Target, an acetyltransferase from Bacilli: MDYVINNLLPSHEALQELYLSVGWHIYVARNKNMQLLLKNAYTYVTAWHDEQLIGLCRVISDGLTIAYIQDILIRPEFQNKGLGSHLIKDISQQLEGMRQIVLITDATSETIAFYKANQLKVLDE

Starting binder, a 91-residue minibinder: SRVQFGPLLVRIDELGEIESPIPVATMGKMTEEEAREMKREFRRRVKRYMREAKAEGDLDEEELEEAKFEAVEKAQLEVIRSFMRRYAAEQ

Backbone model:
């Protein structure tokens, strides 16, 4: 399955579709212009299949010390195909030199295993 | 549950108490103490935001779920901004 990862800014409508696809309805309901989620991020990456937005990761940071992975989401039909690992790899390369790259996560075994497989430590389990 | 790449939603009650573990994933040299501090601040802020959301009266089911979601999101942002300020002051 072919996809590309780049920094193209998706349309408002494409972002709505992606967030709705993962059940994040509140983001769509509360954001009149979804593009601001990415424009106001410190950095982000987007993933595309045949010009359809299929995933993204966006990050909050001061650019110096700590970065927080705010959103990482992938259309359900593209999950478990290595895309999440590729998104994290791209983001971590962009954030090289940060003191910390962090997120608060749920404790499901699947979620914890995913982050551990991508070189993140899981603390205070 | 397939939550690998969706938003992290914690299970919280009407008072903002979080019912499940919320570990910290990190790439860097964050310590267990820093992780506990981040979680403690996150829990405290979630409770505060829930109190604020209910300050004007009872919430129906939909309003309550929106308040919970907003409380989590706001707490995440404020906790990370607090750590940004802390680390900046250490330089």

The site centered on the target's strand I101–I104. The binder's strand 1 paired with it and with target K121 and L123, while helix 1 covered V102, I104, L123 and D124. Helix 2 ran from target I26, Y27 and R30 past Y68 to R99, and the N-terminal loop lay against target W24, I72 and F114.

All structures here were modeled, so every effect on binding is a prediction rather than a measurement. Each mutant was compared with the baseline, the best design up to then. Edited positions always belong to the binder, and their contact partners to the target.

## Mutant 1: F69→Y

F69→Y, in helix 2, made the design more likely to bind, by the model. Phenylalanine had rested on target I26 and Y27. Tyrosine kept that packing, reached R30 and hydrogen-bonded to N31, so the added hydroxyl probably suited this polar border. Binder E73 also gained bonds to target R58 and Q70. This mutant became the baseline.

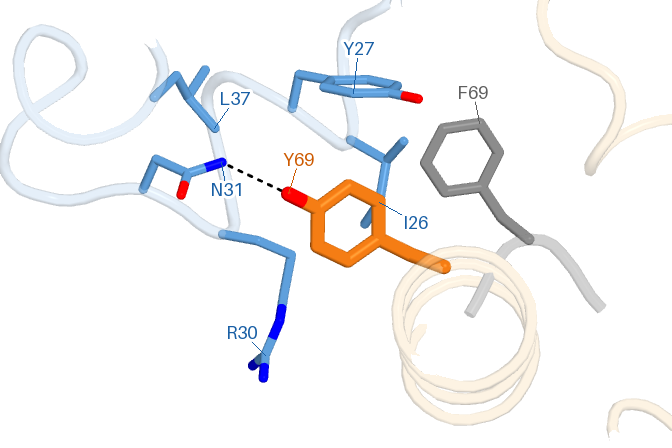
F69→Y beside target I26, Y27, R30 and N31, with the old side chain gray, the new one orange and target residues blue. The close-ups each come from a single predicted structure, whose polar contacts are dashed; the text follows the consensus of the predictions, so the two can differ.

## Mutant 2: Q76→D

Computed binding went down with Q76→D in helix 2. Glutamine had lain against target Y68 and hydrogen-bonded to Q70. The shorter aspartate bonded to Y68 instead, and binder E73 lost its salt bridge to target R58. Glutamine's reach and neutrality may both have mattered.

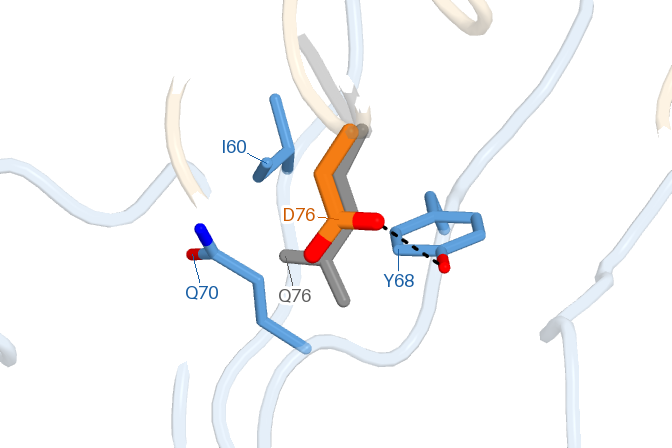
Q76→D with target I60, Y68 and Q70.

## Mutant 3: Y87→D

Y87→D, late in helix 2, left the binder less likely to bind, by the model. Tyrosine had spread over target T65, I66, R99 and Q100, hydrogen-bonding to Q100. Aspartate bonded to T65 and formed a salt bridge with R99, but binder E34 and E90 lost theirs to that arginine. The new charge pair apparently could not replace the ring's broad contact.

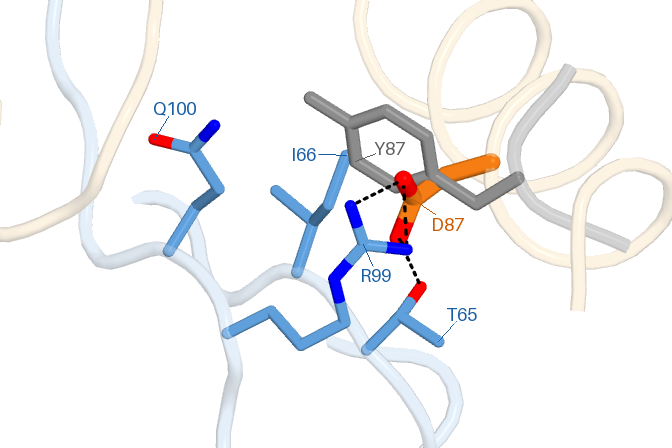
Y87→D among target T65, I66, R99 and Q100.

## Mutant 4: G6→Y and F42→Y

Together, G6→Y and F42→Y lowered computed binding. In the N-terminal loop, glycine had only grazed target W24, and tyrosine merely brushed W24, I72, L73 and T111. Position 42, in helix 1, stayed on I104. Binder E73 lost its bonds to target R58 and Q70, but neither edit could be singled out as the cause.

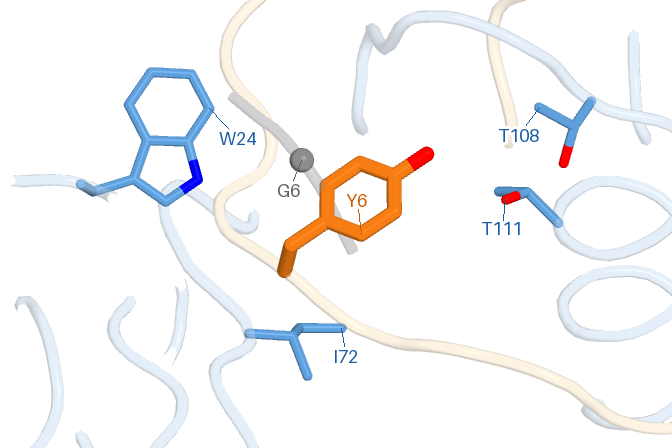
G6→Y near target W24, I72, T108 and T111.

## Mutant 5: E73→Y

With E73→Y in helix 2, computed binding fell. Glutamate had formed a salt bridge with target R58 and a hydrogen bond with Q70, whereas tyrosine only leaned on Q70. Those bonds were evidently worth more than relief from the like charge of nearby target D71.

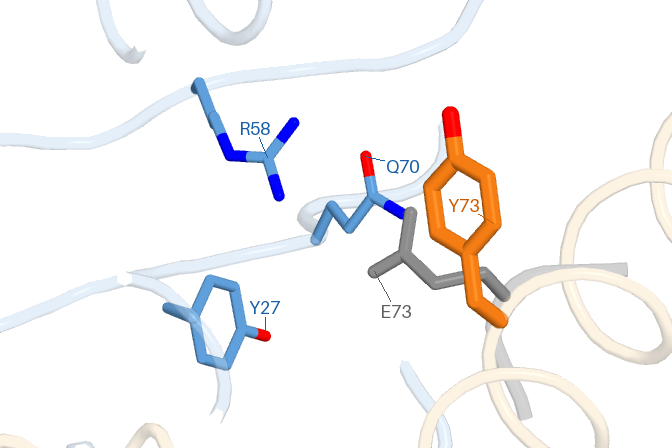
E73→Y facing target Y27, R58 and Q70.

## Mutant 6: Q4→E

The loop edit Q4→E was less likely to bind, by the model. Glutamine had hardly met target T111, and glutamate was just as loosely placed by V22 and Q79, so local contacts explained little. Farther away, binder Y69 lost its bond to target N31, and binder E73 its bonds to R58 and Q70.

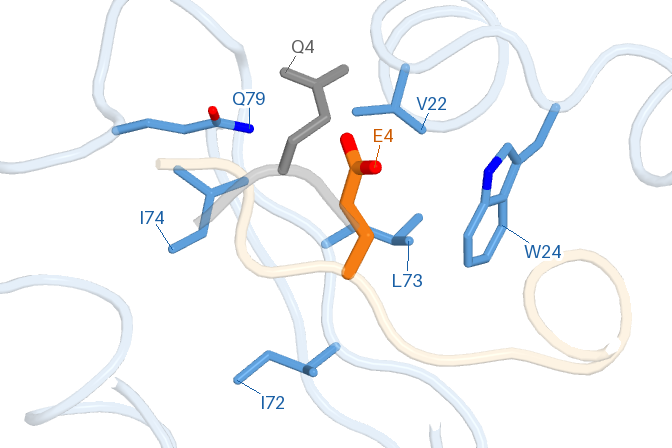
Q4→E near target V22, W24, I74 and Q79, with the old binder laid onto the new pose.

## Mutant 7: M38→W

M38→W in helix 1 sent computed binding down. Methionine had covered target V102 and I104, and tryptophan added Y68. Meanwhile binder F5 left target I72 and F114, and binder P7 left W24. The rigid ring may have gained local contact at the cost of unseating the N-terminal loop.

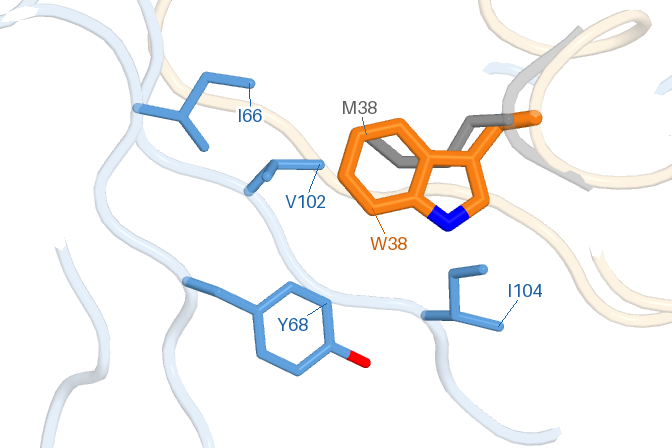
M38→W against target I66, Y68, V102 and I104.

## Mutant 8: P7→R and T26→K

Combining P7→R with T26→K made the design far less likely to bind, by the model. In the loop, arginine kept proline's packing on target W24 and Y27 and added bonds to Y27, D71 and the I72 backbone. In strand 1, lysine stayed paired with K121 but gave up threonine's hydrogen bonds to Q100 and I101 and its packing on L123. Placing lysine beside target K121 may have hurt, as may losing proline's rigidity.

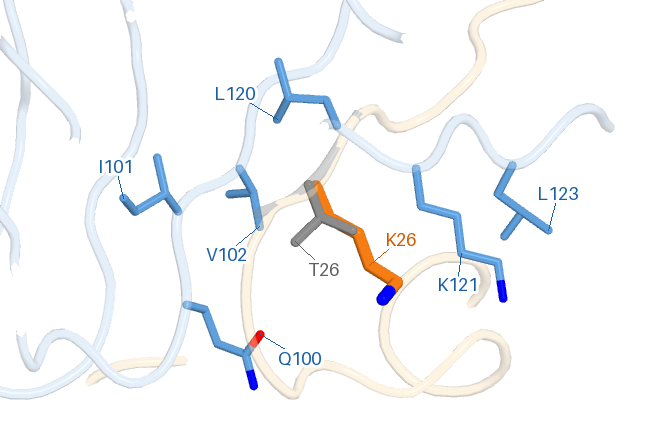
T26→K with target Q100, I101, V102, K121 and L123.

## Mutant 9: V24→I

Computed binding dropped after V24→I in strand 1. Valine had paired with target L123 through the backbone, and isoleucine kept that pairing while also touching I104. The contacts did not explain the drop, though space between the paired strands and helix 1 may have been tight.

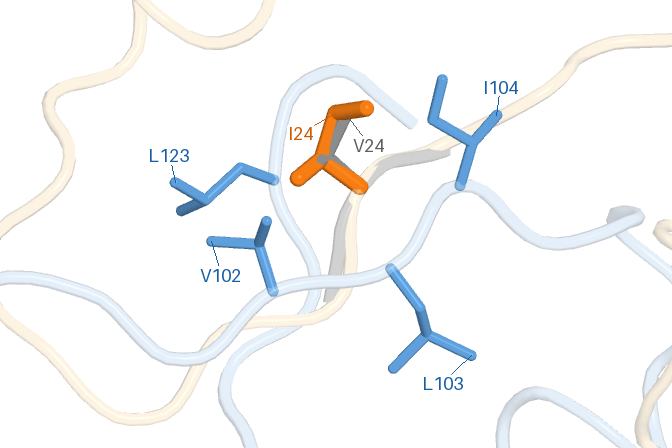
V24→I beside target V102, L103, I104 and L123.

## Mutant 10: Y69→W and Y87→D

A mutant carrying Y69→W and Y87→D, both in helix 2, was less likely to bind, by the model. Tryptophan extended the packing on target I26, Y27 and R30 to W24 but lacked the hydrogen bond to N31. Aspartate again traded the Q100 contact for bonds to T65 and R99. Since Y87→D had been unfavorable alone, tryptophan's own effect remained unclear.

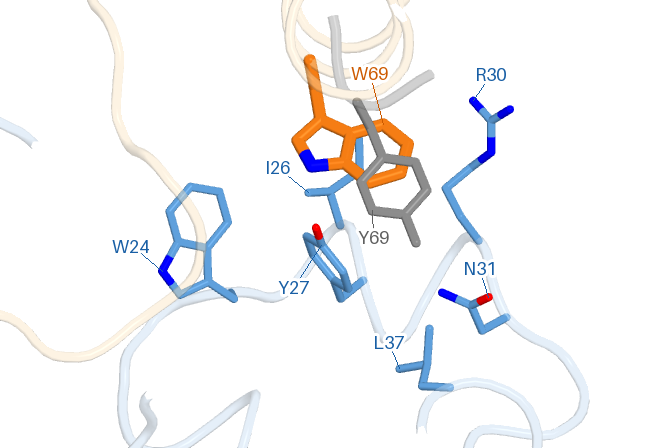
Y69→W among target W24, I26, Y27, R30 and N31.

## Mutant 11: T26→V and E70→D

T26→V with E70→D raised computed binding. In strand 1, valine gave up threonine's hydrogen bonds to target Q100 and I101, kept the K121 pairing, and settled on V102 and L123. A nonpolar, branched residue plausibly suited both the strand and these greasy neighbors. In helix 2, aspartate preserved the salt bridge to R30. The edits were not separated, and both entered the baseline.

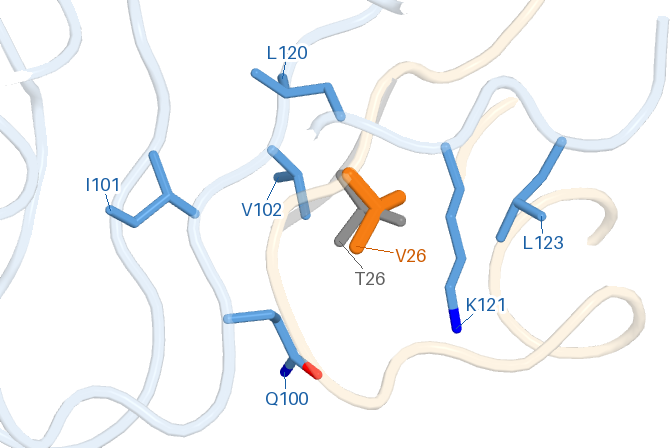
T26→V with target Q100, I101, V102, K121 and L123.

## Mutant 12: V26→N and E65→K

Computed binding declined when V26→N was paired with E65→K. Asparagine restored a hydrogen bond to target Q100 and still touched V102, but lost L123. In helix 2, glutamate had rested on target I26, which lysine only skimmed. The result fitted a preference for nonpolar packing at binder position 26, although lysine could have contributed.

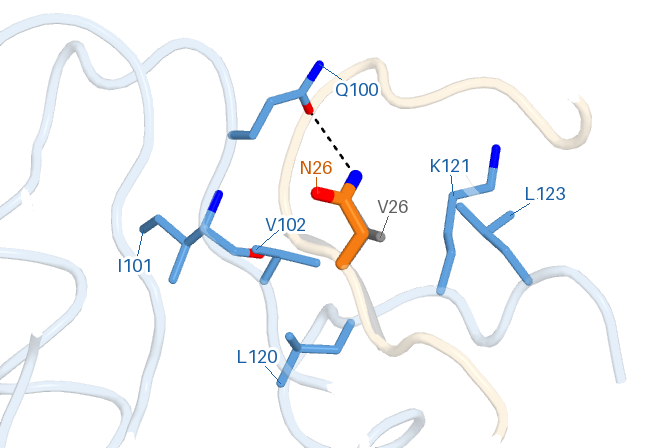
V26→N with target Q100, I101, V102, K121 and L123.

## Mutant 13: M27→R

M27→R in strand 1 left computed binding about the same. Methionine had nestled among target S92, I101, Q119 and L120. Arginine gave up that packing, hydrogen-bonded to S92 and kept the backbone pairing with I101. The new bond perhaps offset the loss, and the baseline kept methionine.

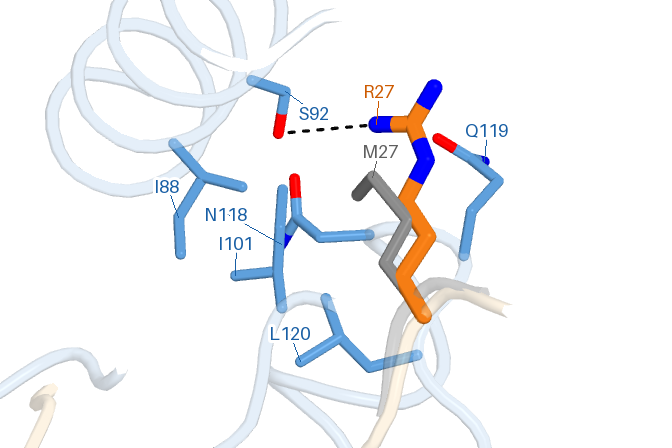
M27→R near target S92, I101, Q119 and L120.

## Mutant 14: V24→W and Y87→E

V24→W plus Y87→E drove computed binding sharply down. Tryptophan stayed paired with target L123 and added packing on V102 and I104, while binder L8 lost its hold on I104. Glutamate touched T65 and I66 and formed a salt bridge with R99, but lost Q100. Both edits echoed earlier losses, from more bulk at 24 and an acid at 87, though their shares were unknown.

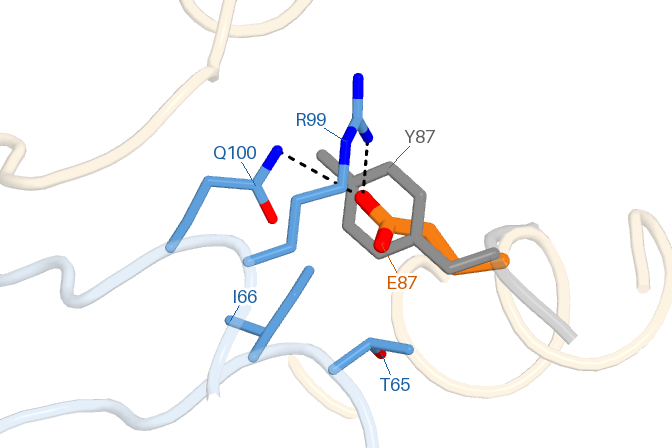
Y87→E among target T65, I66, R99 and Q100.

## Mutant 15: G6→V and M27→D

With G6→V and M27→D, the design was less likely to bind, by the model. Valine made only glancing contact with target W24, I72 and T111. Aspartate kept the I101 pairing and touched L120, but had neither methionine's wider packing nor arginine's bond to S92. It may have been too short, or the loop may have needed glycine's flexibility.

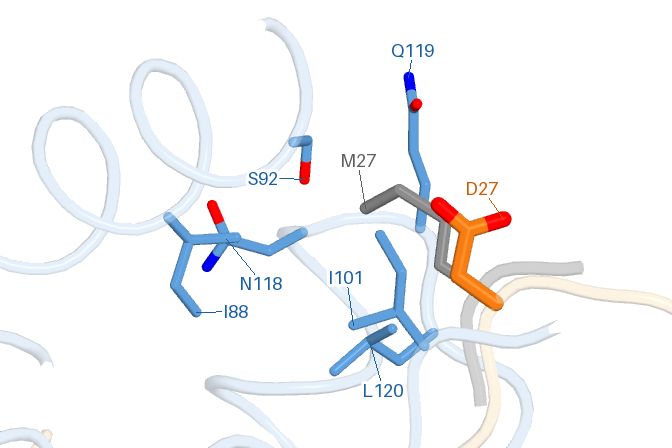
M27→D near target S92, I101, Q119 and L120.

## Mutant 16: V3→S and P7→W

The loop edits V3→S and P7→W reduced computed binding. Valine had lain on target F114, whereas serine made only a backbone bond to N80. Tryptophan kept proline's W24 contact, exchanged Y27 for T111 and bonded to the I72 backbone. Lost nonpolar contact or a reshaped loop could each have been responsible.

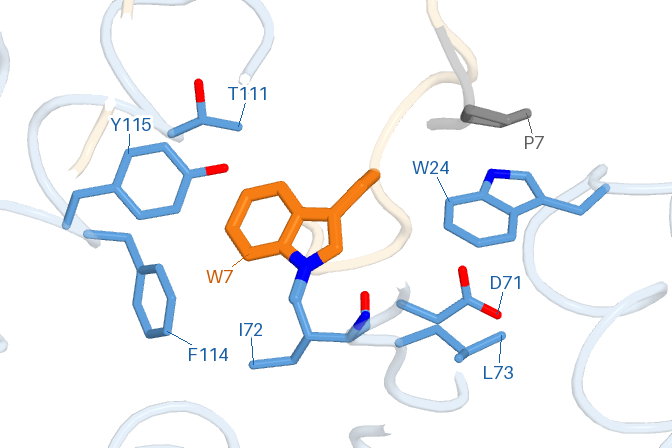
P7→W near target W24, I72, T111 and F114, with the old binder laid onto the new pose.

## Mutant 17: S1→L

S1→L, at the N-terminus, made the binder far less likely to bind, by the model. Serine had touched target E110 and made a backbone bond to N80, and leucine kept only E110. Binder F5, P21 and P23 also lost contact with target Y115, A107 and D106, respectively. This suggested a wider shift, but the local change hardly explained so large a fall.

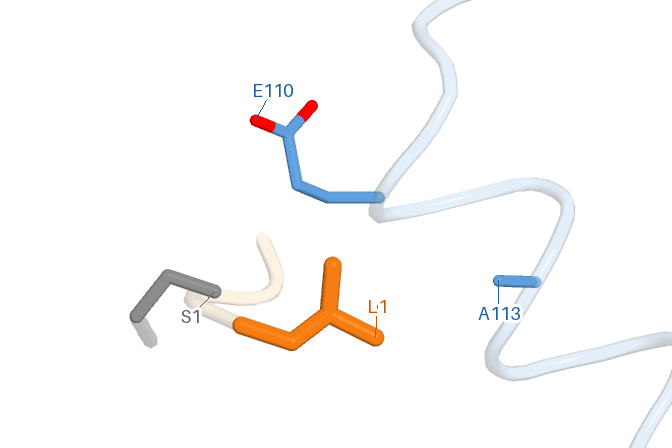
S1→L beside target E110 and A113.

## Mutant 18: A25→L and M30→V

Computed binding fell steeply with A25→L and M30→V. In strand 1, alanine had fitted against target L103, Y115 and L120, and leucine also reached T105, I112 and V122. In the following loop, valine stayed on Q100 but traded methionine's V102 contact for L123. Binder V3 and F5 lost target F114 and Y115, respectively. Leucine may have overfilled a small pocket, but it was not tested alone.

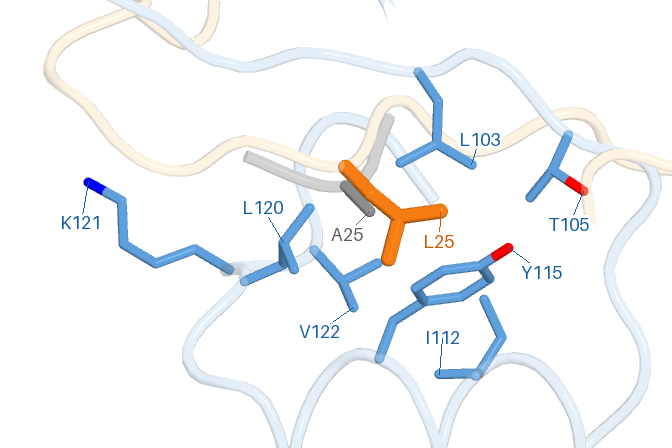
A25→L among target L103, T105, I112, Y115, L120 and V122.

## Mutant 19: L9→R and I80→V

L9→R together with I80→V was more likely to bind, by the model. In the loop, leucine had touched target I26, while arginine lay against W24, an aromatic face that can suit its flat, charged group. In helix 2, the smaller valine kept Y68 and exchanged I66 for I60. Binder F5 also gained target L73 and I74. Neither edit could take sole credit, and both were kept.

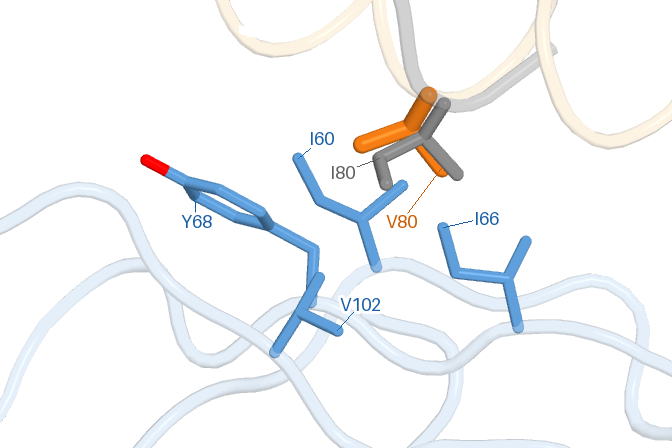
I80→V with target I60, I66, Y68 and V102.

## What the target wants

The best design was mutant 19, which carried L9→R, T26→V, F69→Y, E70→D and I80→V. By the model, it was far more likely to bind than the starting binder, and its interface was confidently predicted.

Final binder: SRVQFGPLRVRIDELGEIESPIPVAVMGKMTEEEAREMKREFRRRVKRYMREAKAEGDLDEEELEEAKYDAVEKAQLEVVRSFMRRYAAEQ

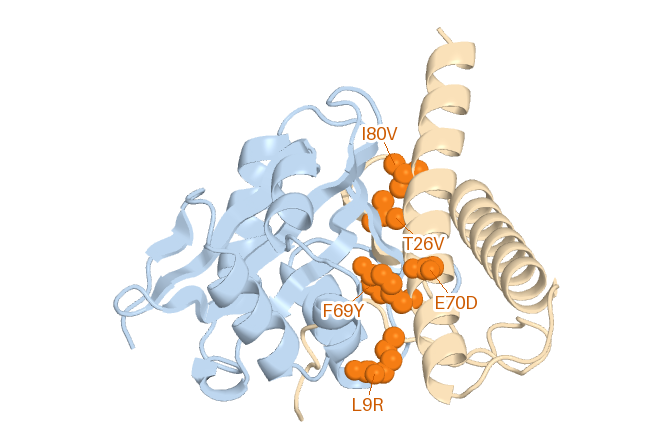
The whole final complex, with the target pale blue, the binder pale orange and side chains that differ from the start as orange spheres.

The predictions favored a binder whose residues 23–27 paired through the backbone with target I101, L103, T105, K121 and L123. Binder V24, A25 and V26 suited this stretch as compact, nonpolar residues, while position 27 accepted a long side chain, either methionine or arginine. Binder M38 and F42 covered target I104, and the loop residues V3, F5 and P7 supplied nonpolar contact with target F114, I72 and W24. The best design also kept binder S1 and G6, and placed R9 on target W24.

Along helix 2, the predictions favored tyrosine at 69 to pack and reach target N31, acids at 70 and 73 for target R30 and R58, and glutamine at 76 for target Q70. A modest nonpolar residue at 80 sat on target I60 and Y68, and tyrosine at 87 spanned target T65, R99 and Q100.

The changes to avoid, by the model, were extra bulk at binder positions 1, 24 and 38, acids at 4, 76 and 87, and an aromatic ring at 73. Replacing G6 or P7, enlarging A25, or putting lysine or asparagine at 26 also looked unfavorable, though only in combined edits. Added local contacts often came with lower computed binding, especially when contacts elsewhere slipped.